# Designing a minibinder against a Brevibacillus PRD domain-containing protein

The target is a PRD domain-containing protein from Brevibacillus.

Target sequence: MRMMISIVEEVAKLSPIQDTEASELTKLLEDIQELTSQIPLTINKERWIAMGVHLLAFMRRVQNKERLAAMDLSLMEEGDVRLQQISQKVLDAYGMQYGFSVEPIEIFLLQVHLETAKALLEETN

Starting binder sequence: SLAEATRRGAEEAAEAGTGEEFIEAYLRLAQRLERAGRSERVRRGVRRVMRMFERYLESQRRRQ

Predicted starting complex, target first:
Amino acid sequence: MRMMISIVEEVAKLSPIQDTEASELTKLLEDIQELTSQIPLTINKERWIAMGVHLLAFMRRVQNKERLAAMDLSLMEEGDVRLQQISQKVLDAYGMQYGFSVEPIEIFLLQVHLETAKALLEETN
Amino acid sequence: SLAEATRRGAEEAAEAGTGEEFIEAYLRLAQRLERAGRSERVRRGVRRVMRMFERYLESQRRRQ
């Protein structure tokens, strides 16, 4: 818990953030941390900050009912299915709070953050 | 370093105002990570991530 509060503080330095946004972002990051702890994946501090910046923008798109351009669903067939499932689970749960269906492009973009962490595993010192 | 490249990418993504700007920022991040990677194994992994972004951009053109 204390770790993600620190991450959100770093995100706040990059993007002005409201107290309610900070609380929700902390929860999103903690959910990802819990799910990724169940697989062999290590995410370093800088990657957590980058994901936090991304998630803040996602939260604002949900709250504003904004959608990114649709993607070809065949792109979802690439990548690690475990990482895709984590992304989908976390983002769907957030969208449901606001009555907003999360589209595949959002799931894909968070998944790419996780795929990047996977690619960098041997340099997680 | 990879940490510096990641932080720079996060800063650029924080300045993005549109979804397309986010994706361009993350493509630039992947390019920085590839250049900062010390081993061919890491560089190959990053190139795989770059291809995922590139396929997304190609998919956007097909929807035009």
């Amino acid at each position: 818990m204390r770790m993600m509060i620190s991450i959100v503080e770093e995100v706040a330095k990059l993007s002005p953030i409201q107290d309610t946004e900070a609380s929700e972002l902390t929860k999103l990051l903690e959910d990802i941390q819990e799910l990724t702890s169940q697989i062999p994946l290590t995410i370093n501090k800088e990657r957590w900050i980058a994901m936090g910046v991304h998630l803040l923008a996602f939260m604002r798109r949900v709250q504003n009912k904004e959608r990114l351009a649709a993607m070809d669903l065949s792109l979802m067939e690439e990548g690690d299915v475990r990482l895709q499932q984590i992304s989908q689970k976390v983002l769907d749960a957030y969208g449901m709070q606001y009555g907003f269906s999360v589209e595949p492009i959002e799931i894909f973009l968070l998944q790419v953050h996780l795929e990047t962490a996977k690619a960098l595993l041997e340099e997680t010192n | 370093s990879l940490a510096e490249a990641t932080r720079r990418g996060a800063e650029e993504a924080a300045e993005a105002g549109t979804g397309e700007e986010f994706i361009e920022a993350y493509l630039r991040l992947a390019q920085r990570l590839e250049r900062a990677g010390r081993s061919e194994r890491v560089r190959r992994g990053v190139r795989r991530v770059m291809r995922m972004f590139e396929r997304y951009l190609e998919s956007q053109r097909r929807r035009q």

All structures here are computed, so read every effect on binding as a prediction rather than a measurement.

## The binder's N-terminus and the middle of the interface

Q: For the binder variant L2V, which way, if at all, does binding to the target change?

A: Predicted binding stays about the same. L2, at the start of binder helix 1, rests against target L120, whereas the shorter valine only grazes it. Binder R7 also loses its packing against target E46. Neither contact appears to matter much, and the starting design remains the incumbent, the best design so far.

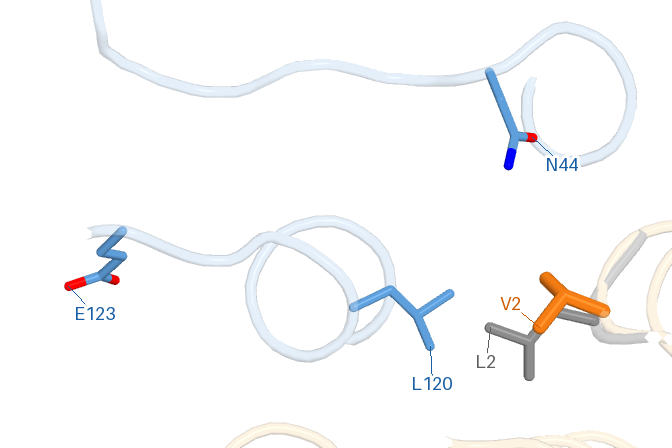
L2V is shown with the old side chain in gray, the new one in orange and target N44, L120 and E123 in blue. In every panel, a dashed line is a polar contact in that particular model; the text follows the consensus of the predictions, so the two can differ.

Q: Would the Y26Q/F53L variant bind the target better or worse than the incumbent?

A: Better, according to the prediction. On binder helix 2, Y26 lies against target H54 and H113 and hydrogen-bonds to H113; glutamine keeps the bond without the ring's packing. On helix 3, F53 touches target L109 and V112, while leucine retains only V112. Smaller side chains may fit this region more comfortably, although the credit cannot be assigned to either one. Both substitutions carry forward.

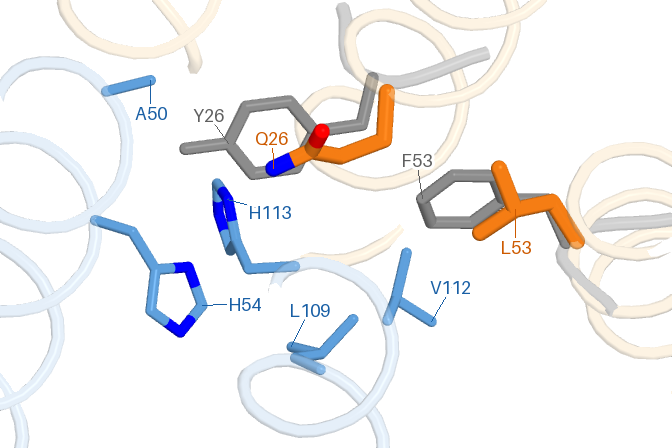
Y26Q/F53L is shown with target A50, H54, L109, V112 and H113.

Q: Is the L2M/V49L variant going to bind the target worse?

A: Yes, it is predicted to bind worse. Methionine at binder position 2 gives up target L120 and finds no stable partner. On helix 3, V49 sits against target E115, but leucine meets target T116 instead. The larger side chain may fit poorly there, though either substitution could be responsible. The incumbent stays.

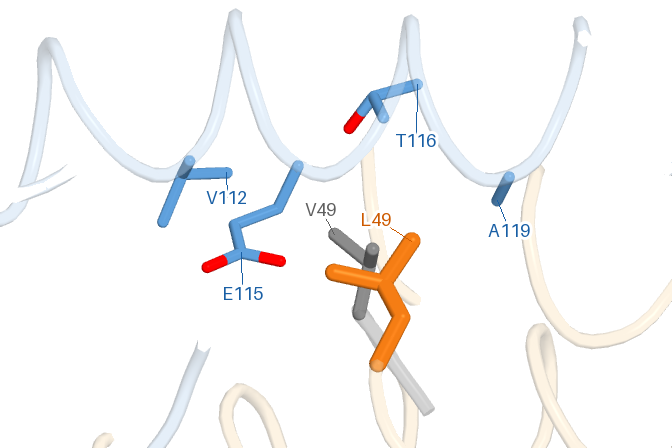
V49L appears beside target V112, E115, T116 and A119.

Q: For the G19A/Q26D variant, does binding move in either direction?

A: No clear change is predicted. On binder helix 2, alanine at position 19 adds a methyl group against target L68, which glycine hardly reaches. Aspartate at position 26 loses glutamine's hydrogen bond to target H113. A gain and a loss may cancel, or both may be minor. Neither substitution is kept.

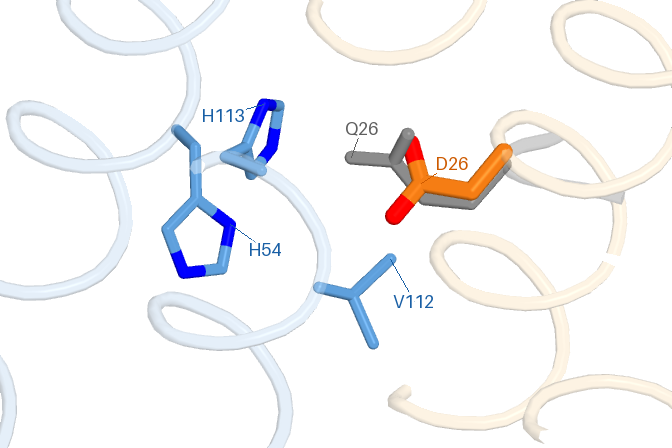
Q26D appears beside target H54, V112 and H113.

## Around target E46, R47 and the C-terminal helix

Q: Would the A3L/R41L variant bind better or worse than the incumbent?

A: Worse, by prediction. Leucine at binder position 3 presses against target E46, which alanine only brushes. On helix 3, R41 touches target N125, while its replacement touches target E122. Binder R38 gains contacts with target E123, and binder R55 loses packing against target E78. These mixed changes do not clearly explain the decline, and the pair is dropped.

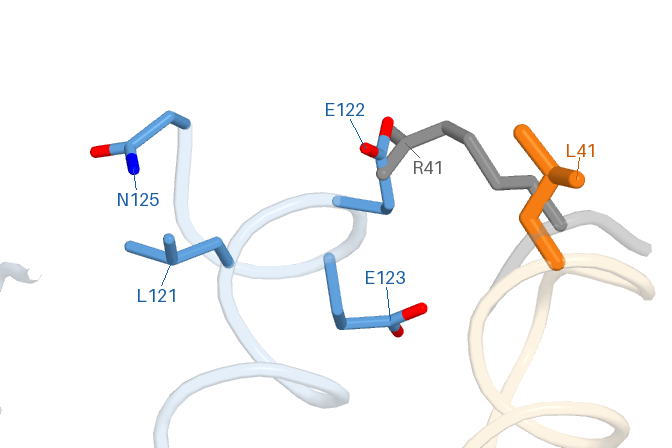
R41L is shown near target L121, E122, E123 and N125.

Q: Is the E11G/V49Y variant going to bind the target worse?

A: Yes, predicted binding is far worse. In the incumbent, binder E11 skims target L14 and binder V49 lies against target E115. The variant cannot be placed reliably on the target, so its contacts are unknown. Glycine may destabilize helix 1, and tyrosine may be too bulky for position 49. The incumbent stands.

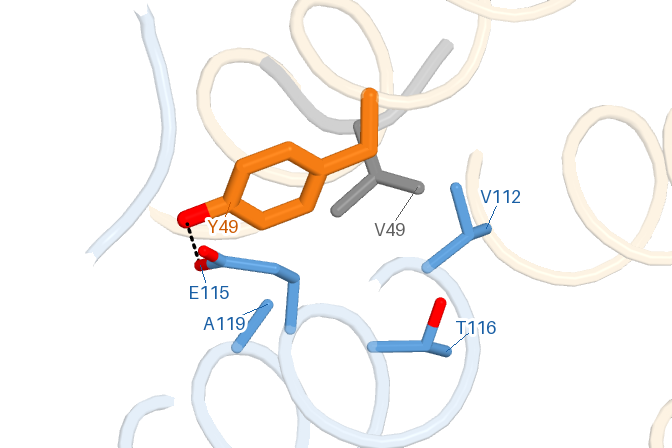
V49Y is shown with target V112, E115, T116 and A119.

Q: For the L29E variant, which way, if at all, does binding change?

A: Predicted binding improves greatly. L29, on binder helix 2, makes only glancing contact with target R47, whereas glutamate forms a salt bridge with it. This substitution comes alone, so the gain belongs to it, most plausibly because a positively charged target side chain now has a negative partner. L29E joins the incumbent.

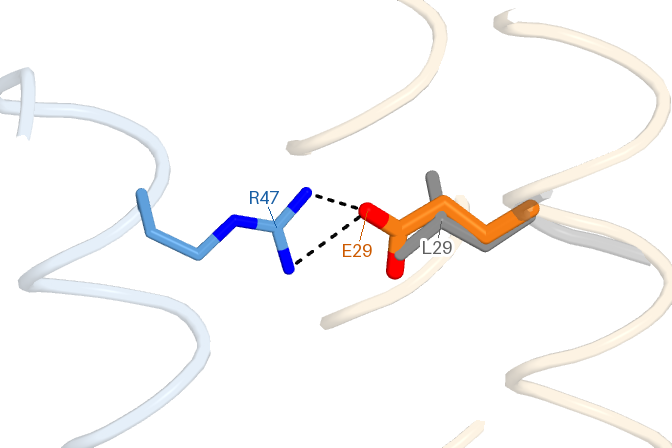
L29E is shown with target R47.

Q: Would the A13Y/S59R variant bind better or worse than the incumbent?

A: It is expected to bind better. On binder helix 1, A13 scarcely reaches target V53, while tyrosine lies against both target A50 and H113. Position 59, on helix 3, merely trades light contact with target D72 and L75 for light contact with target S74. Binder Q26 also gains a hydrogen bond to the backbone of target L109. The tyrosine looks the likelier contributor, but the pair cannot establish that. Both carry forward.

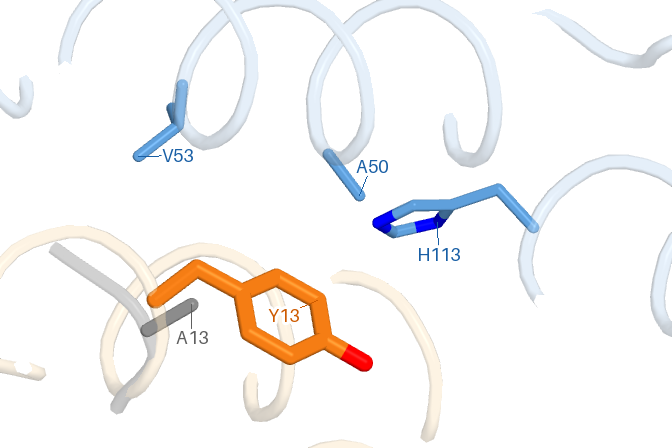
A13Y appears among target A50, V53 and H113.

Q: Is the A10K/L33D variant going to bind the target worse?

A: Yes, far worse in the prediction. Binder A10 fits against target A50; lysine instead reaches target L14 and hydrogen-bonds to its backbone. On helix 2, aspartate at position 33 keeps leucine's contact with target L120 and adds a salt bridge to target R47. Meanwhile, binder A3, T6 and Y13 lose their packing on target E46, R47 and A50, respectively. This suggests that helix 1 is displaced, at a cost the new polar contacts cannot repay. Neither substitution is kept.

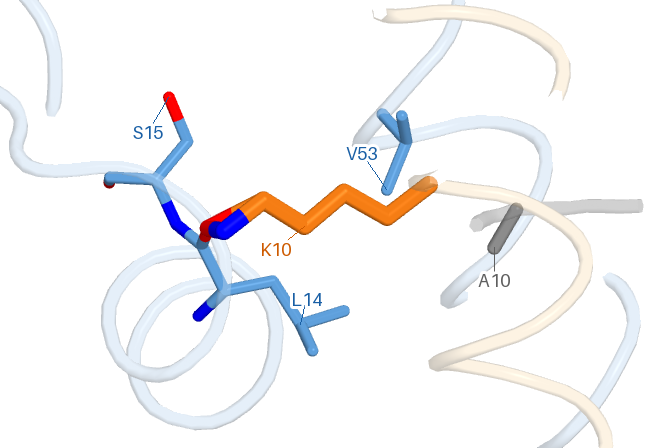
A10K is shown with target L14, S15 and V53, with the old binder laid onto the new pose.

Q: For the E20Y/R48P variant, does binding move in either direction?

A: Predicted binding deteriorates sharply. Neither binder position has a lasting target contact before or after substitution. Elsewhere, binder Q26 loses contacts with target V112 and H113, and binder M52 leaves target E115. Proline lacks the backbone NH that a helix needs, so a distorted helix 3 is a plausible cause, although E20Y on helix 2 may contribute. The incumbent stays.

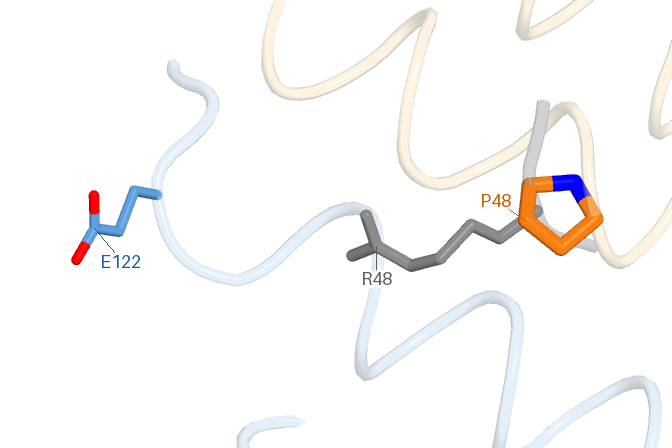
R48P is shown with target E122.

Q: Would the L2V variant of the present incumbent bind better or worse?

A: Neither; predicted binding is about the same. This time, both leucine and valine at binder position 2 rest against target L120. The position seems to accept either branched hydrophobic side chain, and leucine remains.

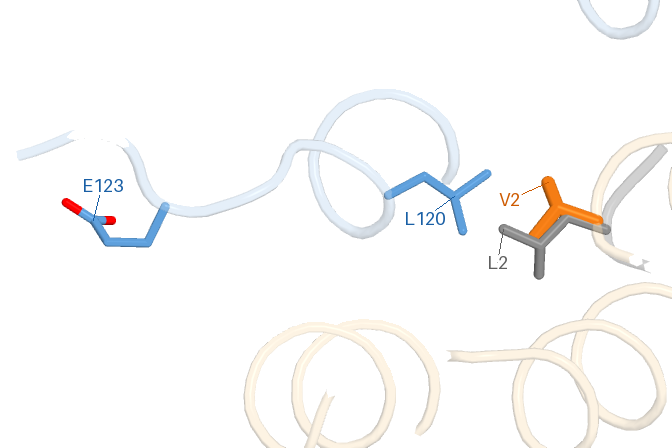
L2V appears beside target L120 and E123.

Q: Is the Y13R variant going to bind the target worse?

A: Yes, modelled binding is worse. Binder Y13 covers target A50 and H113, whereas arginine gives up that packing and brings a positive charge near target R47. Lost packing and charge repulsion probably both count. This single substitution shows that position 13 matters to the prediction, and tyrosine stays.

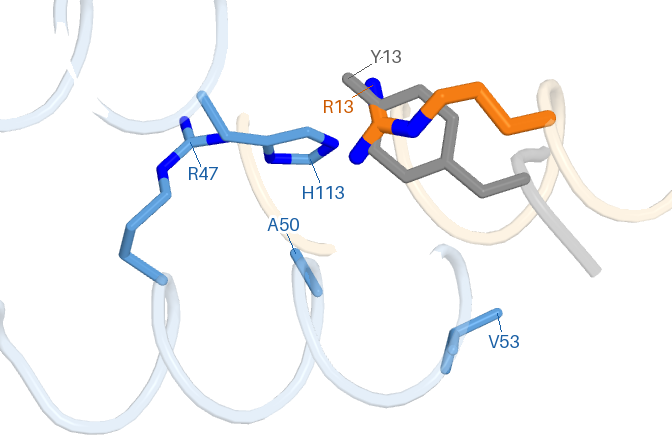
Y13R is shown among target R47, A50, V53 and H113.

## Along binder helices 2 and 3

Q: For the L33G/R63K variant, which way, if at all, does binding change?

A: Computed binding deteriorates. Glycine at binder position 33 removes the side chain that meets target L120, and it may also loosen helix 2. Near the end of helix 3, position 63 exchanges a faint contact with target D72 for one with target A70. Losing the leucine seems the more probable cause, though it is not tested alone. The pair is set aside.

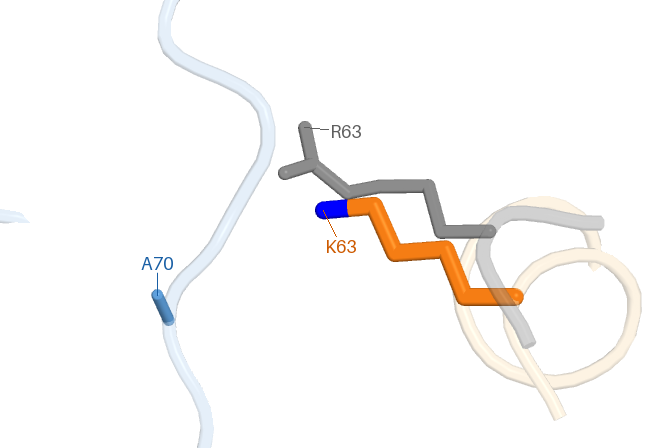
R63K is shown near target A70, with the old binder superimposed on the new pose.

Q: Would the I23Y/R41E variant bind better or worse than the incumbent?

A: The prediction is worse. I23, on binder helix 2, nestles against target F108 and L109, while tyrosine keeps only L109. At binder position 41, arginine grazes target E122, and glutamate lies against it, bringing like charges together. Either change could hurt, and new hydrogen bonds from binder S39 to target E123 apparently do not compensate. The incumbent stands.

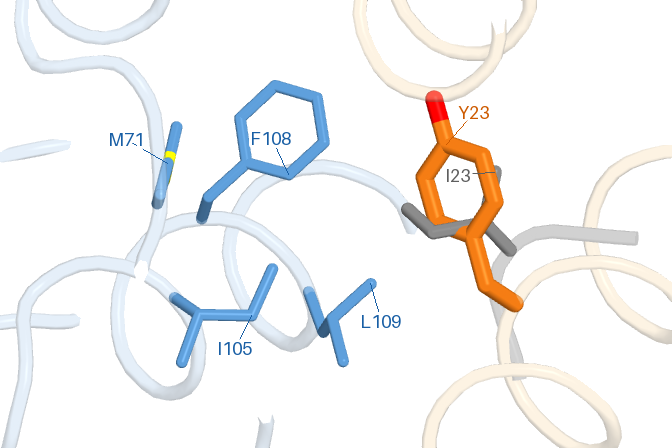
I23Y appears with target M71, I105, F108 and L109.

Q: Is the R55K variant going to bind the target worse?

A: No, it is expected to bind about equally. At this position on binder helix 3, arginine and lysine both lie against target E78 and form a salt bridge with it. Either long, positive side chain appears to serve, and arginine is retained.

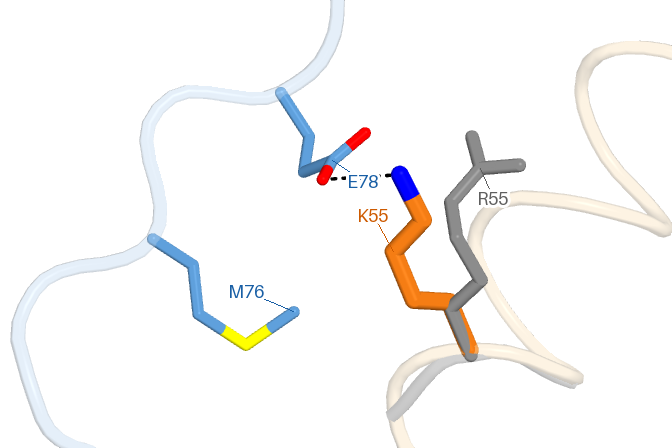
R55K is shown beside target M76 and E78.

Q: For the R41I/Y56M variant, does binding move in either direction?

A: Predicted binding holds roughly level. Isoleucine at binder position 41, like arginine, only brushes target E122. Farther along helix 3, Y56 contacts target M71, L73, I105 and F108; methionine covers much the same patch, with L75 replacing L73. Hydrophobic bulk may matter more here than an aromatic ring. The incumbent is unchanged.

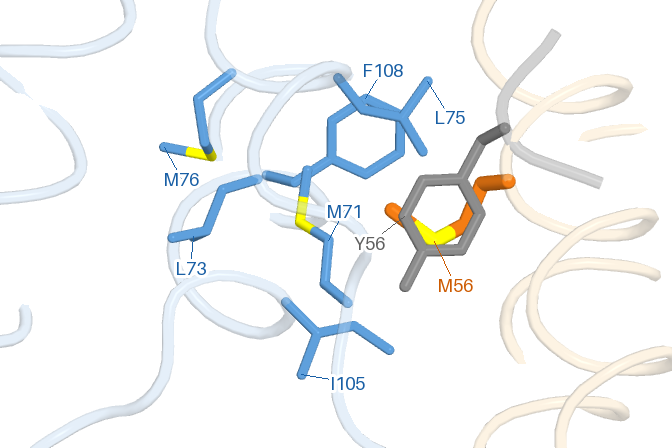
Y56M is shown among target M71, L73, L75, I105 and F108.

Q: Would the R59S/Q60M variant bind better or worse than the incumbent?

A: Neither, as modelled. Binder position 59 shifts its slight contact from target S74 to D72, and position 60 moves from target M71 to A69. Binder Y56 and R63 gain hydrogen bonds to the backbone of this target loop, while binder Q26 loses contacts with target V112 and H113. The end of helix 3 seems to tolerate different arrangements. Neither substitution carries forward.

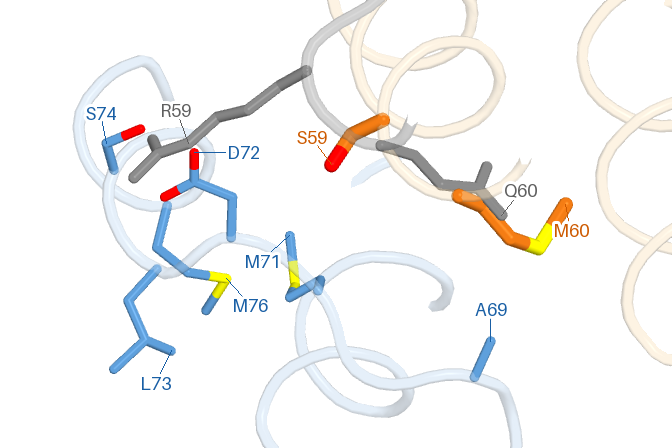
R59S/Q60M appears with target A69, M71, D72, L73, S74 and M76.

Q: Is the F22I/V42S variant going to bind the target worse?

A: No, it is predicted to bind better. On binder helix 2, F22 touches target H54, L68 and L109, while isoleucine keeps only L109. On helix 3, V42 meets target E122 and E123, while serine keeps only E123. Elsewhere, binder S39 gains a backbone hydrogen bond to target E123, and binder V46 and Y56 settle against target L120 and L75, respectively, although binder Q26 loses its bond to target H113. The smaller side chains may let other residues seat more closely. Their separate effects are unknown, and both are kept.

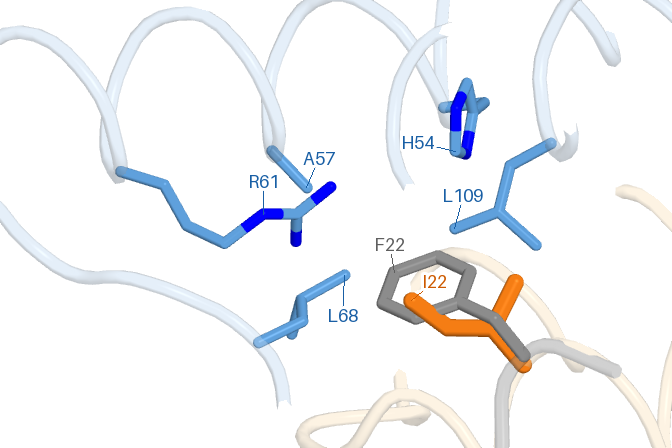
F22I is shown with target H54, A57, R61, L68 and L109.

## The whole interface

The best design overall carries A13Y/F22I/Y26Q/L29E/V42S/F53L/S59R. It is predicted to bind far better than the starting design, and its interface is modelled with confidence.

Final binder sequence: SLAEATRRGAEEYAEAGTGEEIIEAQLREAQRLERAGRSERSRRGVRRVMRMLERYLERQRRRQ

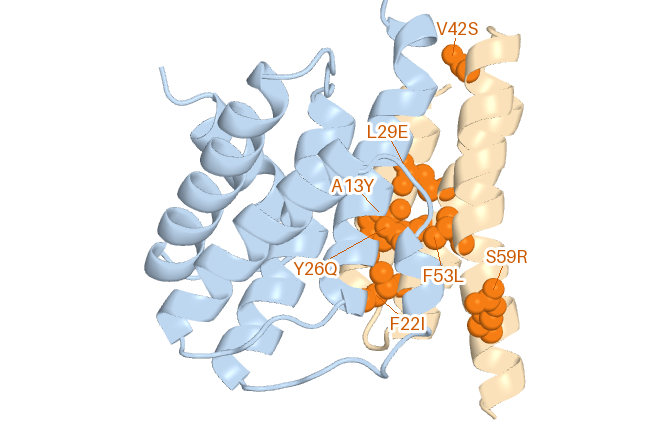
The final complex shows the target in pale blue, the binder in pale orange and the side chains that differ from the start as orange spheres.

The predictions most clearly favor glutamate at binder position 29, opposite target R47, and tyrosine over arginine at position 13, against target A50 and H113. Binder position 55 pairs with target E78 about equally well as arginine or lysine.

Around target F108, L109 and V112, they favor medium-sized binder side chains: I22, I23, Q26 and L53. They also favor designs with small residues at binder positions 10 and 42, valine at 49 and leucine at 33, against target L120. Binder position 56 covers the hydrophobic patch around target M71 and I105 as either tyrosine or methionine. These preferences come from paired substitutions, so each is less certain.

The predictions argue against placing like charges together, especially near target R47. More tentatively, they disfavor extra bulk at binder positions 10, 23 and 49, and new prolines or glycines within the helices, even at positions that do not touch the target.